Biochemist: The target is a MazG nucleotide pyrophosphohydrolase domain-containing protein from Eubacteriales: MEIRELVQKAHTNAREKGFWQDYDRALDLQNENNAIATRLMLIVSELSEALEALRKDDLDNFQEELADTAIRLADLSGGLGIDLEIEIIKKMEKNQNRPYKHGKQF

The starting nanobody, numbered sequentially along the chain, is: QVQLQESGGGLVQPGGSLRLSCAASGSISSFNEVGWYRQPPGKQREWVATILSYGMLYYADSVKGRFAISRDNAKNTVYLQMNDLKPEDTAVYYCNARRIGSSSWGQGTQVTVSS

This is the structural model for those sequences.
Amino acid sequence: MEIRELVQKAHTNAREKGFWQDYDRALDLQNENNAIATRLMLIVSELSEALEALRKDDLDNFQEELADTAIRLADLSGGLGIDLEIEIIKKMEKNQNRPYKHGKQF
Amino acid sequence: QVQLQESGGGLVQPGGSLRLSCAASGSISSFNEVGWYRQPPGKQREWVATILSYGMLYYADSVKGRFAISRDNAKNTVYLQMNDLKPEDTAVYYCNARRIGSSSWGQGTQVTVSS
């Protein structure tokens, strides 16, 4: 599955299930940034659930939470009109050309 | 802010067609998305259709198969082709152009579907 296909499928499903109504209404009030911030925090929530699954040695749930994270990120990218695939390609090229550890311990 | 102006509204009989235009004062391709919204008489504004900067299209269930959104970057214009119009399509139609942290609304164009 290509990244653009993931983005399209994730966002289409989210719109069909009504998960973007808050964003659409926020445009009327010129406060759509709150709806974006909520989605960012829901992505963080999935990562927190993955951390808890790792702490409980629940590897099935850990894998599921990583998938949920990717789907939420893809959905957000689609809803904001971000071409996530091209942004990933650009960043991967930069990473291949950076020097060893890019001058950092981590 | 980019200024948006809708046009192409009017009075049409049920089953008829109209093409709305949303012309931008600047480059329309600089926005991540452009959407059409409508406000029926006495009701809240509702989403109709969206076109993303890389060409992906989304439609509300109530208009799928009847409406088509498109973009002409050379003319800085987004269109809404409305076919098989019904009385419930009567509304003021607005376009909205958006990028992260910024959005603009047009002034609206009236569409009235009546026999």
């Amino acid at each position: 599955m290509e990244i653009r296909e993931l983005v399209q499928k994730a966002h289409t499903n989210a719109r069909e299930k009504g998960f973007w109504q808050d964003y659409d209404r926020a445009l009327d009030l010129q406060n759509e940034n709150n709806a974006i911030a909520t989605r960012l925090m829901l992505i963080v929530s999935e990562l927190s659930e993955a951390l808890e699954a790792l702490r409980k040695d629940d590897l099935d749930n850990f894998q599921e939470e990583l998938a949920d994270t990717a789907i939420r990120l893809a959905d957000l990218s689609g809803g904001l009109g971000i071409d996530l695939e091209i942004e990933i390609i650009k960043k991967m090229e930069k990473n291949q050309n950076r020097p060893y550890k890019h001058g950092k311990q981590f | 802010q980019v200024q948006l102006q809708e046009s192409g509204g009017g009075l049409v009989q049920p089953g008829g067609s109209l093409r709305l235009s949303c012309a931008a004062s600047g480059s329309i391709s600089s926005f991540n998305e452009v959407g059409w919204y409508r406000q029926p008489p006495g009701k809240q504004r509702e989403w109709v259709a969206t076109i993303l900067s890389y060409g992906m299209l989304y439609y509300a269930d109530s208009v799928k198969g009847r409406f088509a959104i498109s973009r002409d970057n050379a003319k800085n214009t987004v269109y809404l082709q409305m076919n098989d119009l019904k009385p419930e399509d009567t509304a003021v139609y607005y376009c909205n152009a958006r990028r992260i942290g910024s959005s603009s609304w047009g002034q609206g164009t009236q569409v009235t579907v009546s026999s």

Structural biologist: Every structure and every effect on binding here is a computer prediction, not a measurement.

Biochemist: What does the nanobody swap Arg98Gln, in CDR3, do?

Structural biologist: Arg98 has no known partners, since the starting design cannot be placed reliably on the target. Predicted binding is reduced. The variant is also unplaced, so contacts offer no explanation.

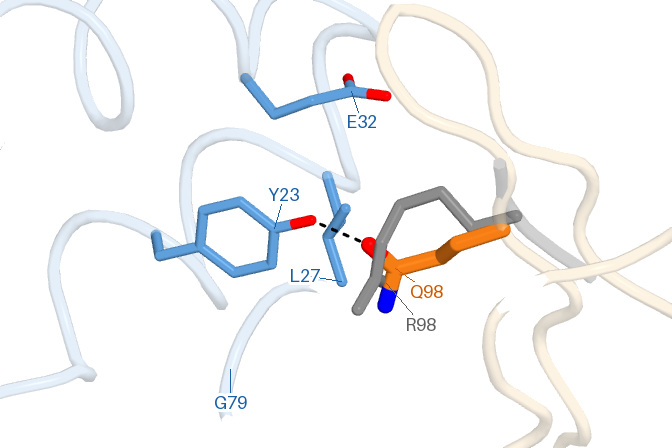
Arg98Gln near target Tyr23, Leu27 and Glu32, with the old side chain gray, the new one orange and target residues blue. These views use one predicted model apiece and draw its polar contacts as dashes; some don't hold up in repeat predictions, and the text doesn't count them.

Biochemist: And Asn32Tyr + Tyr58Arg, in CDR1 and CDR2?

Structural biologist: Neither original residue has dependable contacts. Computed binding goes down, again without a trustworthy pose, and the starting design remains the template.

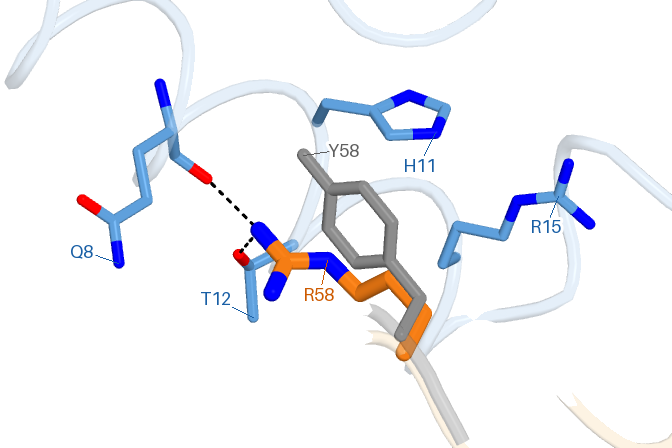
Tyr58Arg beside target Gln8, His11, Thr12 and Arg15.

Biochemist: What about Tyr54Gln + Tyr58Phe, both in CDR2?

Structural biologist: These tyrosines also lack defined partners. Predicted binding is improved, making this the template. A pose emerges, with Gln54 against target Gly81 and Phe58 against helical His11, Thr12 and Arg15. That patch may prefer a ring without a hydroxyl, but either swap could be responsible.

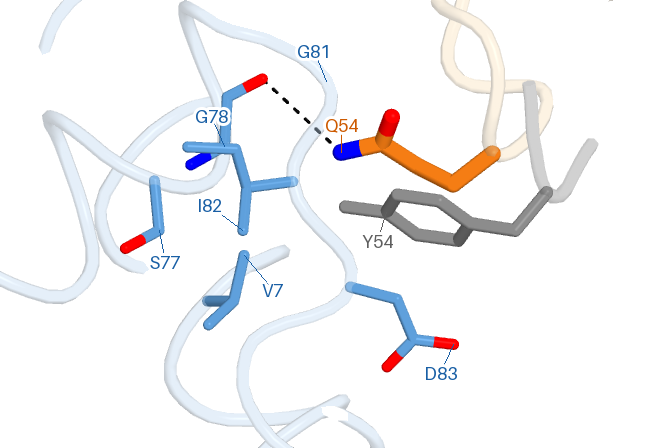
Tyr54Gln near target Gly81, Ile82 and Asp83.

Biochemist: How does Asn32Tyr + Phe58Val fare?

Structural biologist: Asn32 rests on target Leu80 and hydrogen-bonds to its backbone, while Phe58 covers that helical patch. Predicted affinity is far lower, and the pose becomes unreliable. Valine may be too small to replace the ring, or tyrosine too bulky at 32.

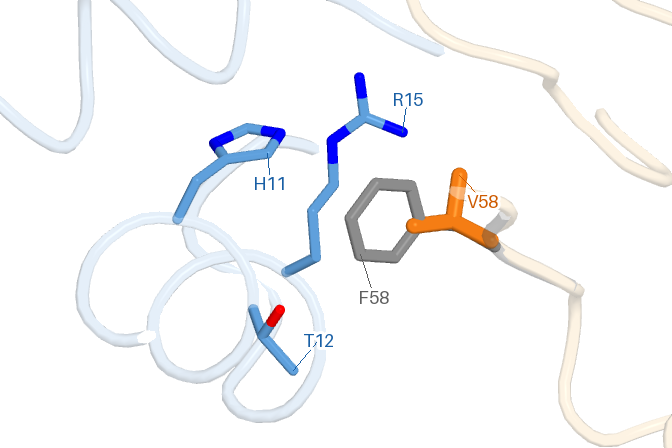
Phe58Val overlaid on the template's pose, beside target His11, Thr12 and Arg15.

Biochemist: Then Asn32Leu + Arg98Trp?

Structural biologist: Asn32 holds target Leu80. Arg98 lies against target Tyr23, hydrogen-bonds to the Tyr23 and Ala26 backbones, and forms a salt bridge with Glu32. The modelled interaction gets much weaker, leaving no credible pose. Hydrophobic replacements probably cannot sustain those polar links.

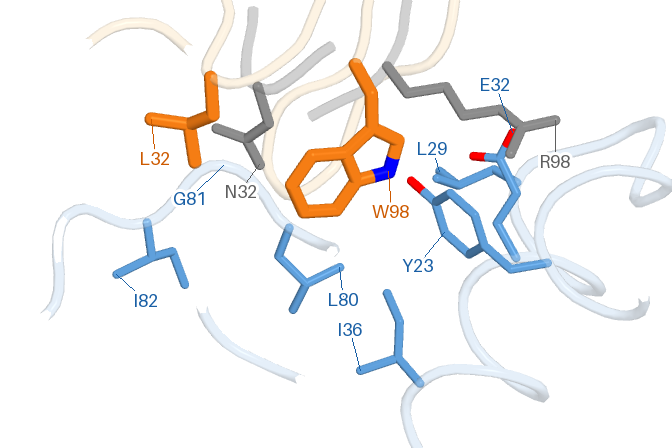
Arg98Trp and Asn32Leu with target Tyr23, Glu32 and Leu80.

Biochemist: What does Phe58Asp do alone?

Structural biologist: It replaces the ring on target His11, Thr12 and Arg15. Computed binding goes down sharply, and the placement is lost. Even with Arg15 nearby, a small carboxylate apparently cannot substitute for broad nonpolar packing.

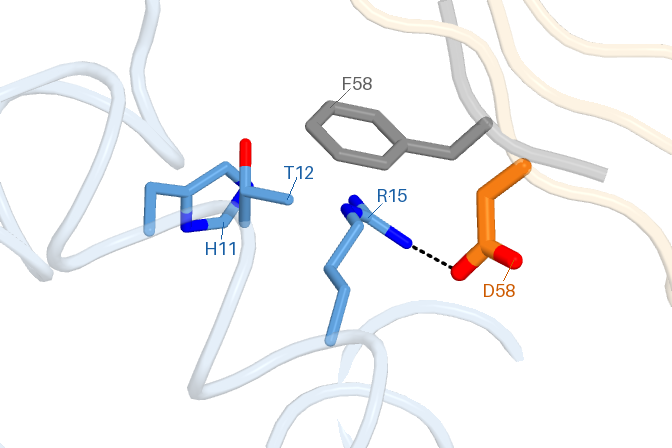
Phe58Asp beside target His11, Thr12 and Arg15.

Biochemist: And Phe58Arg + Ile100Leu?

Structural biologist: Phe58 has those same partners, and Ile100, in CDR3, leans on target Leu80. This is a much poorer predicted binder, with no settled pose. Losing the ring and putting positive charge near target Arg15 could explain it, though Leu100 may contribute.

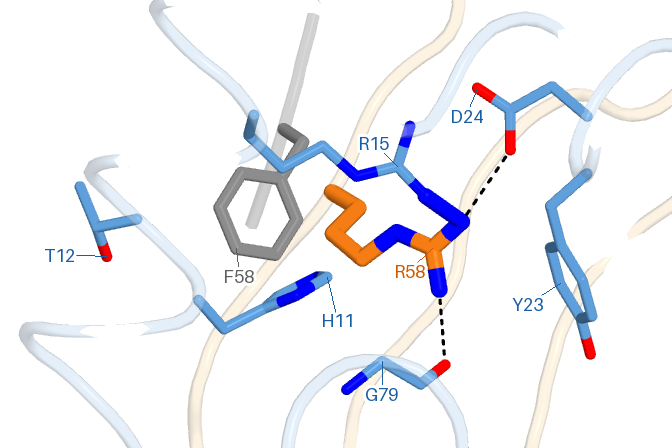
Phe58Arg near target His11, Thr12 and Arg15.

Biochemist: What comes of Glu33Gln + Leu52Ala?

Structural biologist: Glu33, in CDR1, sits against target Tyr23, and Leu52, in CDR2, grazes His11, Gly78 and Gly79. Predicted affinity is higher, and both swaps join the template. The pose shifts: Gln33 hydrogen-bonds to the target's Gly79 backbone, and Ala52 skims Gly81. Framework Tyr37 gains a hydrogen bond to target Asp24, and Arg45 a salt bridge with Asp28, while Asn32 loses its bond to Leu80. Shedding charge and bulk may let the nanobody seat better.

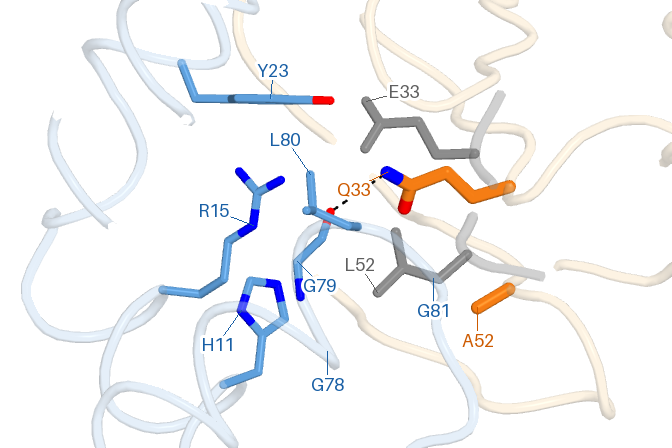
Glu33Gln and Leu52Ala with target His11, Tyr23, Gly79 and Gly81.

Biochemist: How about Leu57Phe + Ser103Thr?

Structural biologist: Leu57, in CDR2, hydrogen-bonds through its backbone to target Gln8. Ser103, in CDR3, brushes target Leu27, Gln30 and Glu32. Predicted binding is essentially unchanged, so the template stands. Both replacements keep those contacts, probably because a backbone bond and a glancing touch ask little of the side chain.

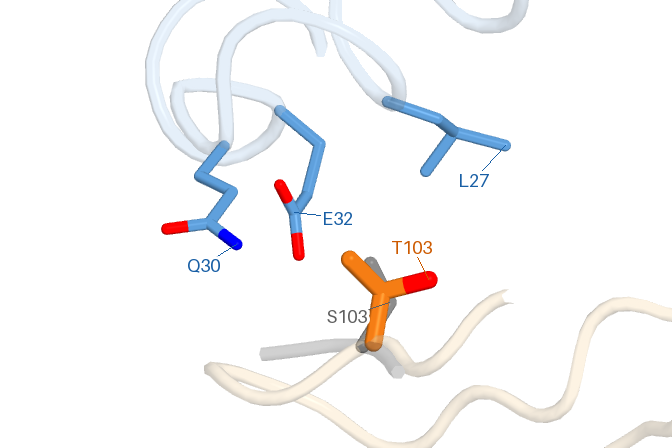
Ser103Thr beside target Leu27, Gln30 and Glu32.

Biochemist: And Asn32Phe + Gly101Arg?

Structural biologist: Asn32 now rests on target Gly81, and Gly101, in CDR3, lightly touches target Glu32, Asn33 and Ile36. The modelled interaction gets weaker. Phe32 still meets Gly81, and Arg101's backbone bonds to Asn33, but the nanobody's Arg98 and Ile100 lose their packing on Leu27 and Ile82. Added bulk may unsettle CDR3.

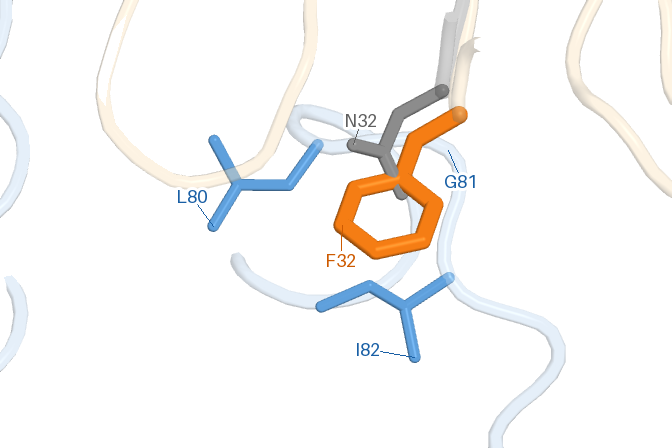
Asn32Phe near target Leu80, Gly81 and Ile82.

Biochemist: What does Gln54Tyr, restoring the original residue, do?

Structural biologist: Gln54 currently lies against target Asp83. Computed binding goes up, and Tyr54 enters the template. It spreads across the target's Gly81, Ile82 and Asp83 loop and hydrogen-bonds to the Ile82 backbone. A broad ring seems to suit this loop, which hints that Phe58 drove the earlier paired gain, although the pose has since shifted.

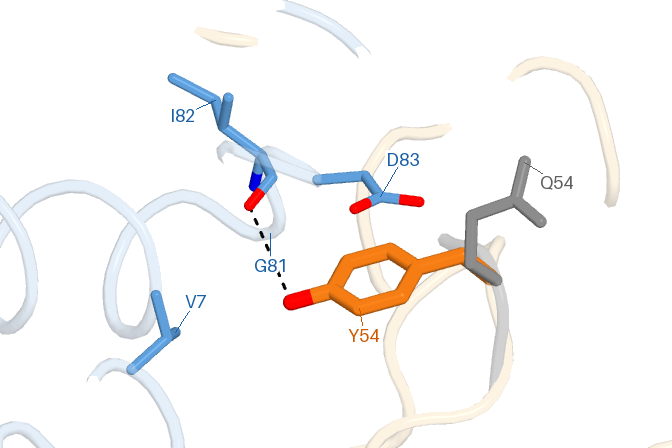
Gln54Tyr beside target Gly81, Ile82 and Asp83.

Biochemist: Then Phe58Leu + Gly101Asp?

Structural biologist: Phe58 now nestles against target Gln8, His11 and Gly78, while Gly101 skims Glu32, Asn33 and Ile36. Predicted binding is greatly reduced. Leu58 touches His11 and Thr12 but misses Gln8 and Gly78, and Asp101 finds no stable partner. Leucine may fit less well than the ring, and aspartate may be repelled by target Glu32.

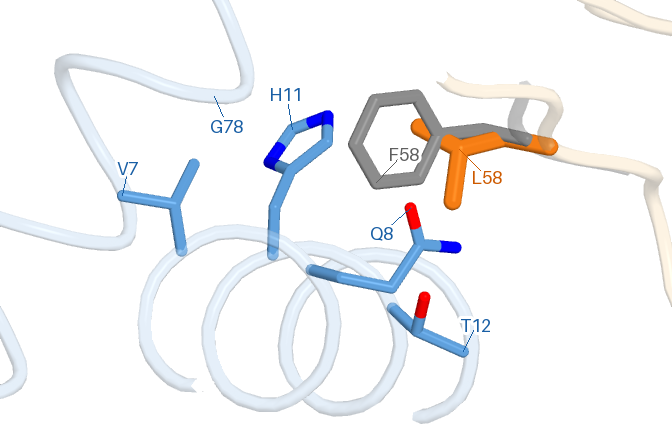
Phe58Leu near target Gln8, His11, Thr12 and Gly78.

Biochemist: What about Gln33Ala + Leu57Thr?

Structural biologist: Gln33 contacts target Leu80 and Gly81, hydrogen-bonding to the latter's backbone, and Leu57 has its backbone link to Gln8. Predicted affinity stays about level, so neither swap is kept. Thr57 preserves the link, while Ala33 only grazes Gly81. New contacts may compensate: Ala52 settles onto target Gly81, and Arg98 bonds to the Gly79 backbone.

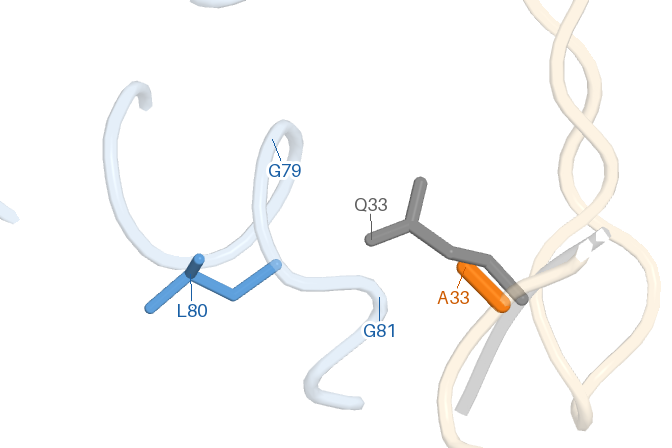
Gln33Ala beside target Gly79, Leu80 and Gly81.

Biochemist: And Leu57Thr + Arg98Gln?

Structural biologist: Leu57 bonds to target Gln8 as before. Arg98 lies on target Tyr23 and Leu27, close to the similarly charged Arg15. This is a better predicted binder and becomes the template. Thr57 keeps the backbone bond, and Gln98 keeps the packing while hydrogen-bonding to Tyr23. Relief of charge repulsion is plausible, though the swaps are not separated. Arg98Gln lowers predicted binding in the starting design, so its value probably depends on context.

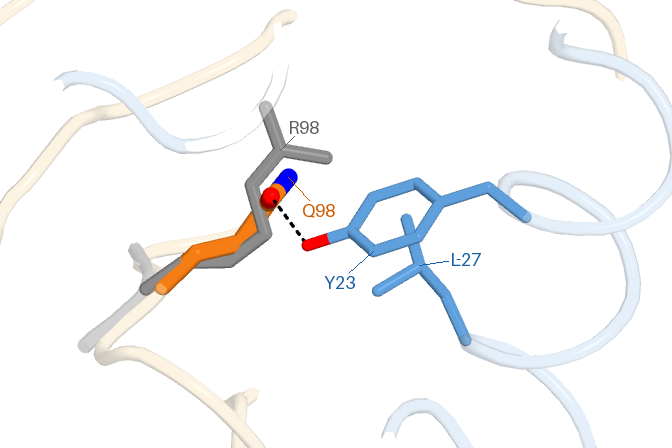
Arg98Gln beside target Tyr23 and Leu27.

Biochemist: How does Tyr54Phe + Ser103Arg fare?

Structural biologist: Tyr54 covers the target loop and bonds to Ile82, while Ser103 now hydrogen-bonds to target Gln30 and Glu32. Computed binding holds roughly steady, and the template is retained. Phe54 keeps the packing without the bond, and Arg103 trades serine's bonds for a salt bridge with Glu32 and packing on Leu27 and Gln30. The hydroxyl at 54 may be dispensable, or gains and losses may cancel.

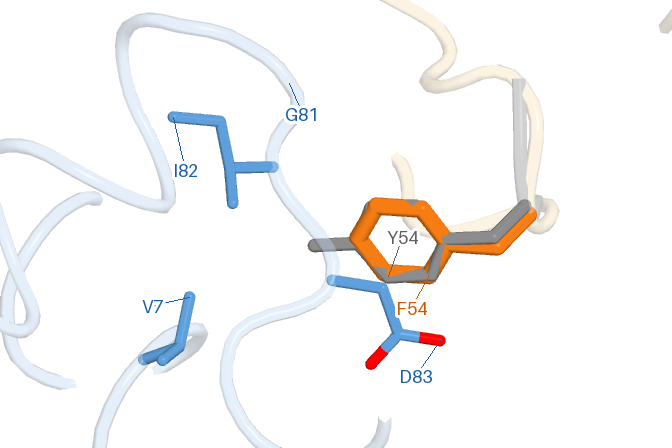
Tyr54Phe near target Gly81, Ile82 and Asp83.

Biochemist: What of Tyr54Arg + Phe58Gly?

Structural biologist: Tyr54 spans target Gly81 through Asp83, and Phe58 meets Gln8, His11 and Gly78. Predicted affinity is lower. Arg54 forms a salt bridge with Asp83 but leaves the rest of the loop, and Gly58 makes no lasting contact. The charge pair apparently cannot repay the loss of both rings.

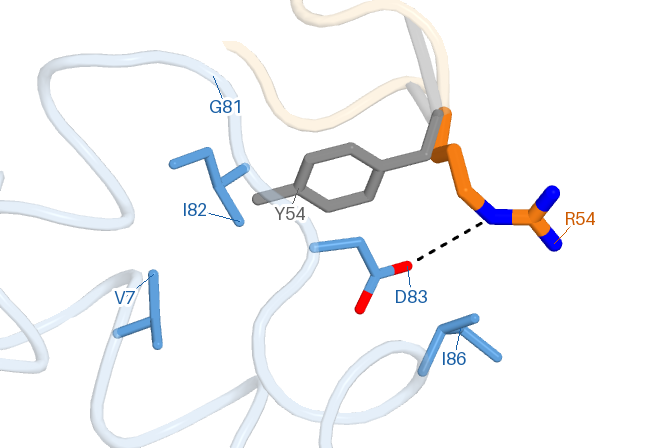
Tyr54Arg beside target Gly81, Ile82 and Asp83.

Biochemist: Which design comes out best?

Structural biologist: The template carrying Glu33Gln + Leu52Ala + Leu57Thr + Tyr58Phe + Arg98Gln, a far better predicted binder than the start, with a confidently modelled interface: QVQLQESGGGLVQPGGSLRLSCAASGSISSFNQVGWYRQPPGKQREWVATIASYGMTFYADSVKGRFAISRDNAKNTVYLQMNDLKPEDTAVYYCNAQRIGSSSWGQGTQVTVSS

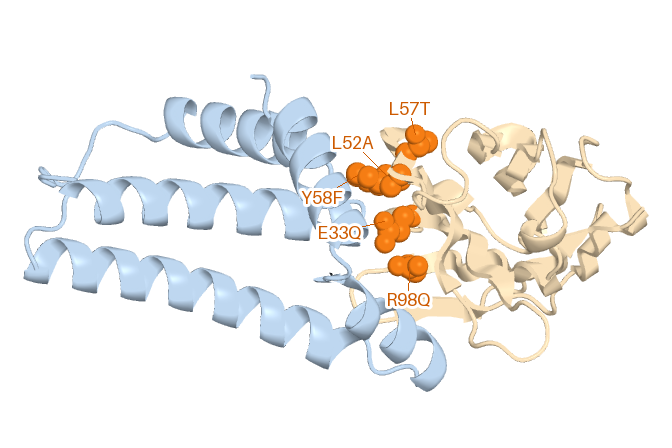
The final complex, with the target pale blue, the nanobody pale orange and side chains differing from the start as orange spheres.

Biochemist: So what does this target want from a binder?

Structural biologist: The predictions favor aromatic rings in CDR2: phenylalanine at 58 against target Gln8, His11 and Gly78, and tyrosine, or perhaps phenylalanine, at 54 on the Gly81 to Asp83 loop. With evidence only from paired swaps, they also favor a small residue at 52 and neutral ones at 33 and 98, where glutamines bond to the target's Gly79 and Gly81 backbones and to Tyr23, respectively.

Positions 57 and 103 look tolerant. The framework contributes too, with Tyr37 and Trp105 on target Leu27, and Arg45 pairing with Asp28.

The predictions argue most clearly against replacing Phe58, especially with aspartate. Bulky or hydrophobic residues at 32 and charged ones at 101 also look best avoided, though neither appears alone.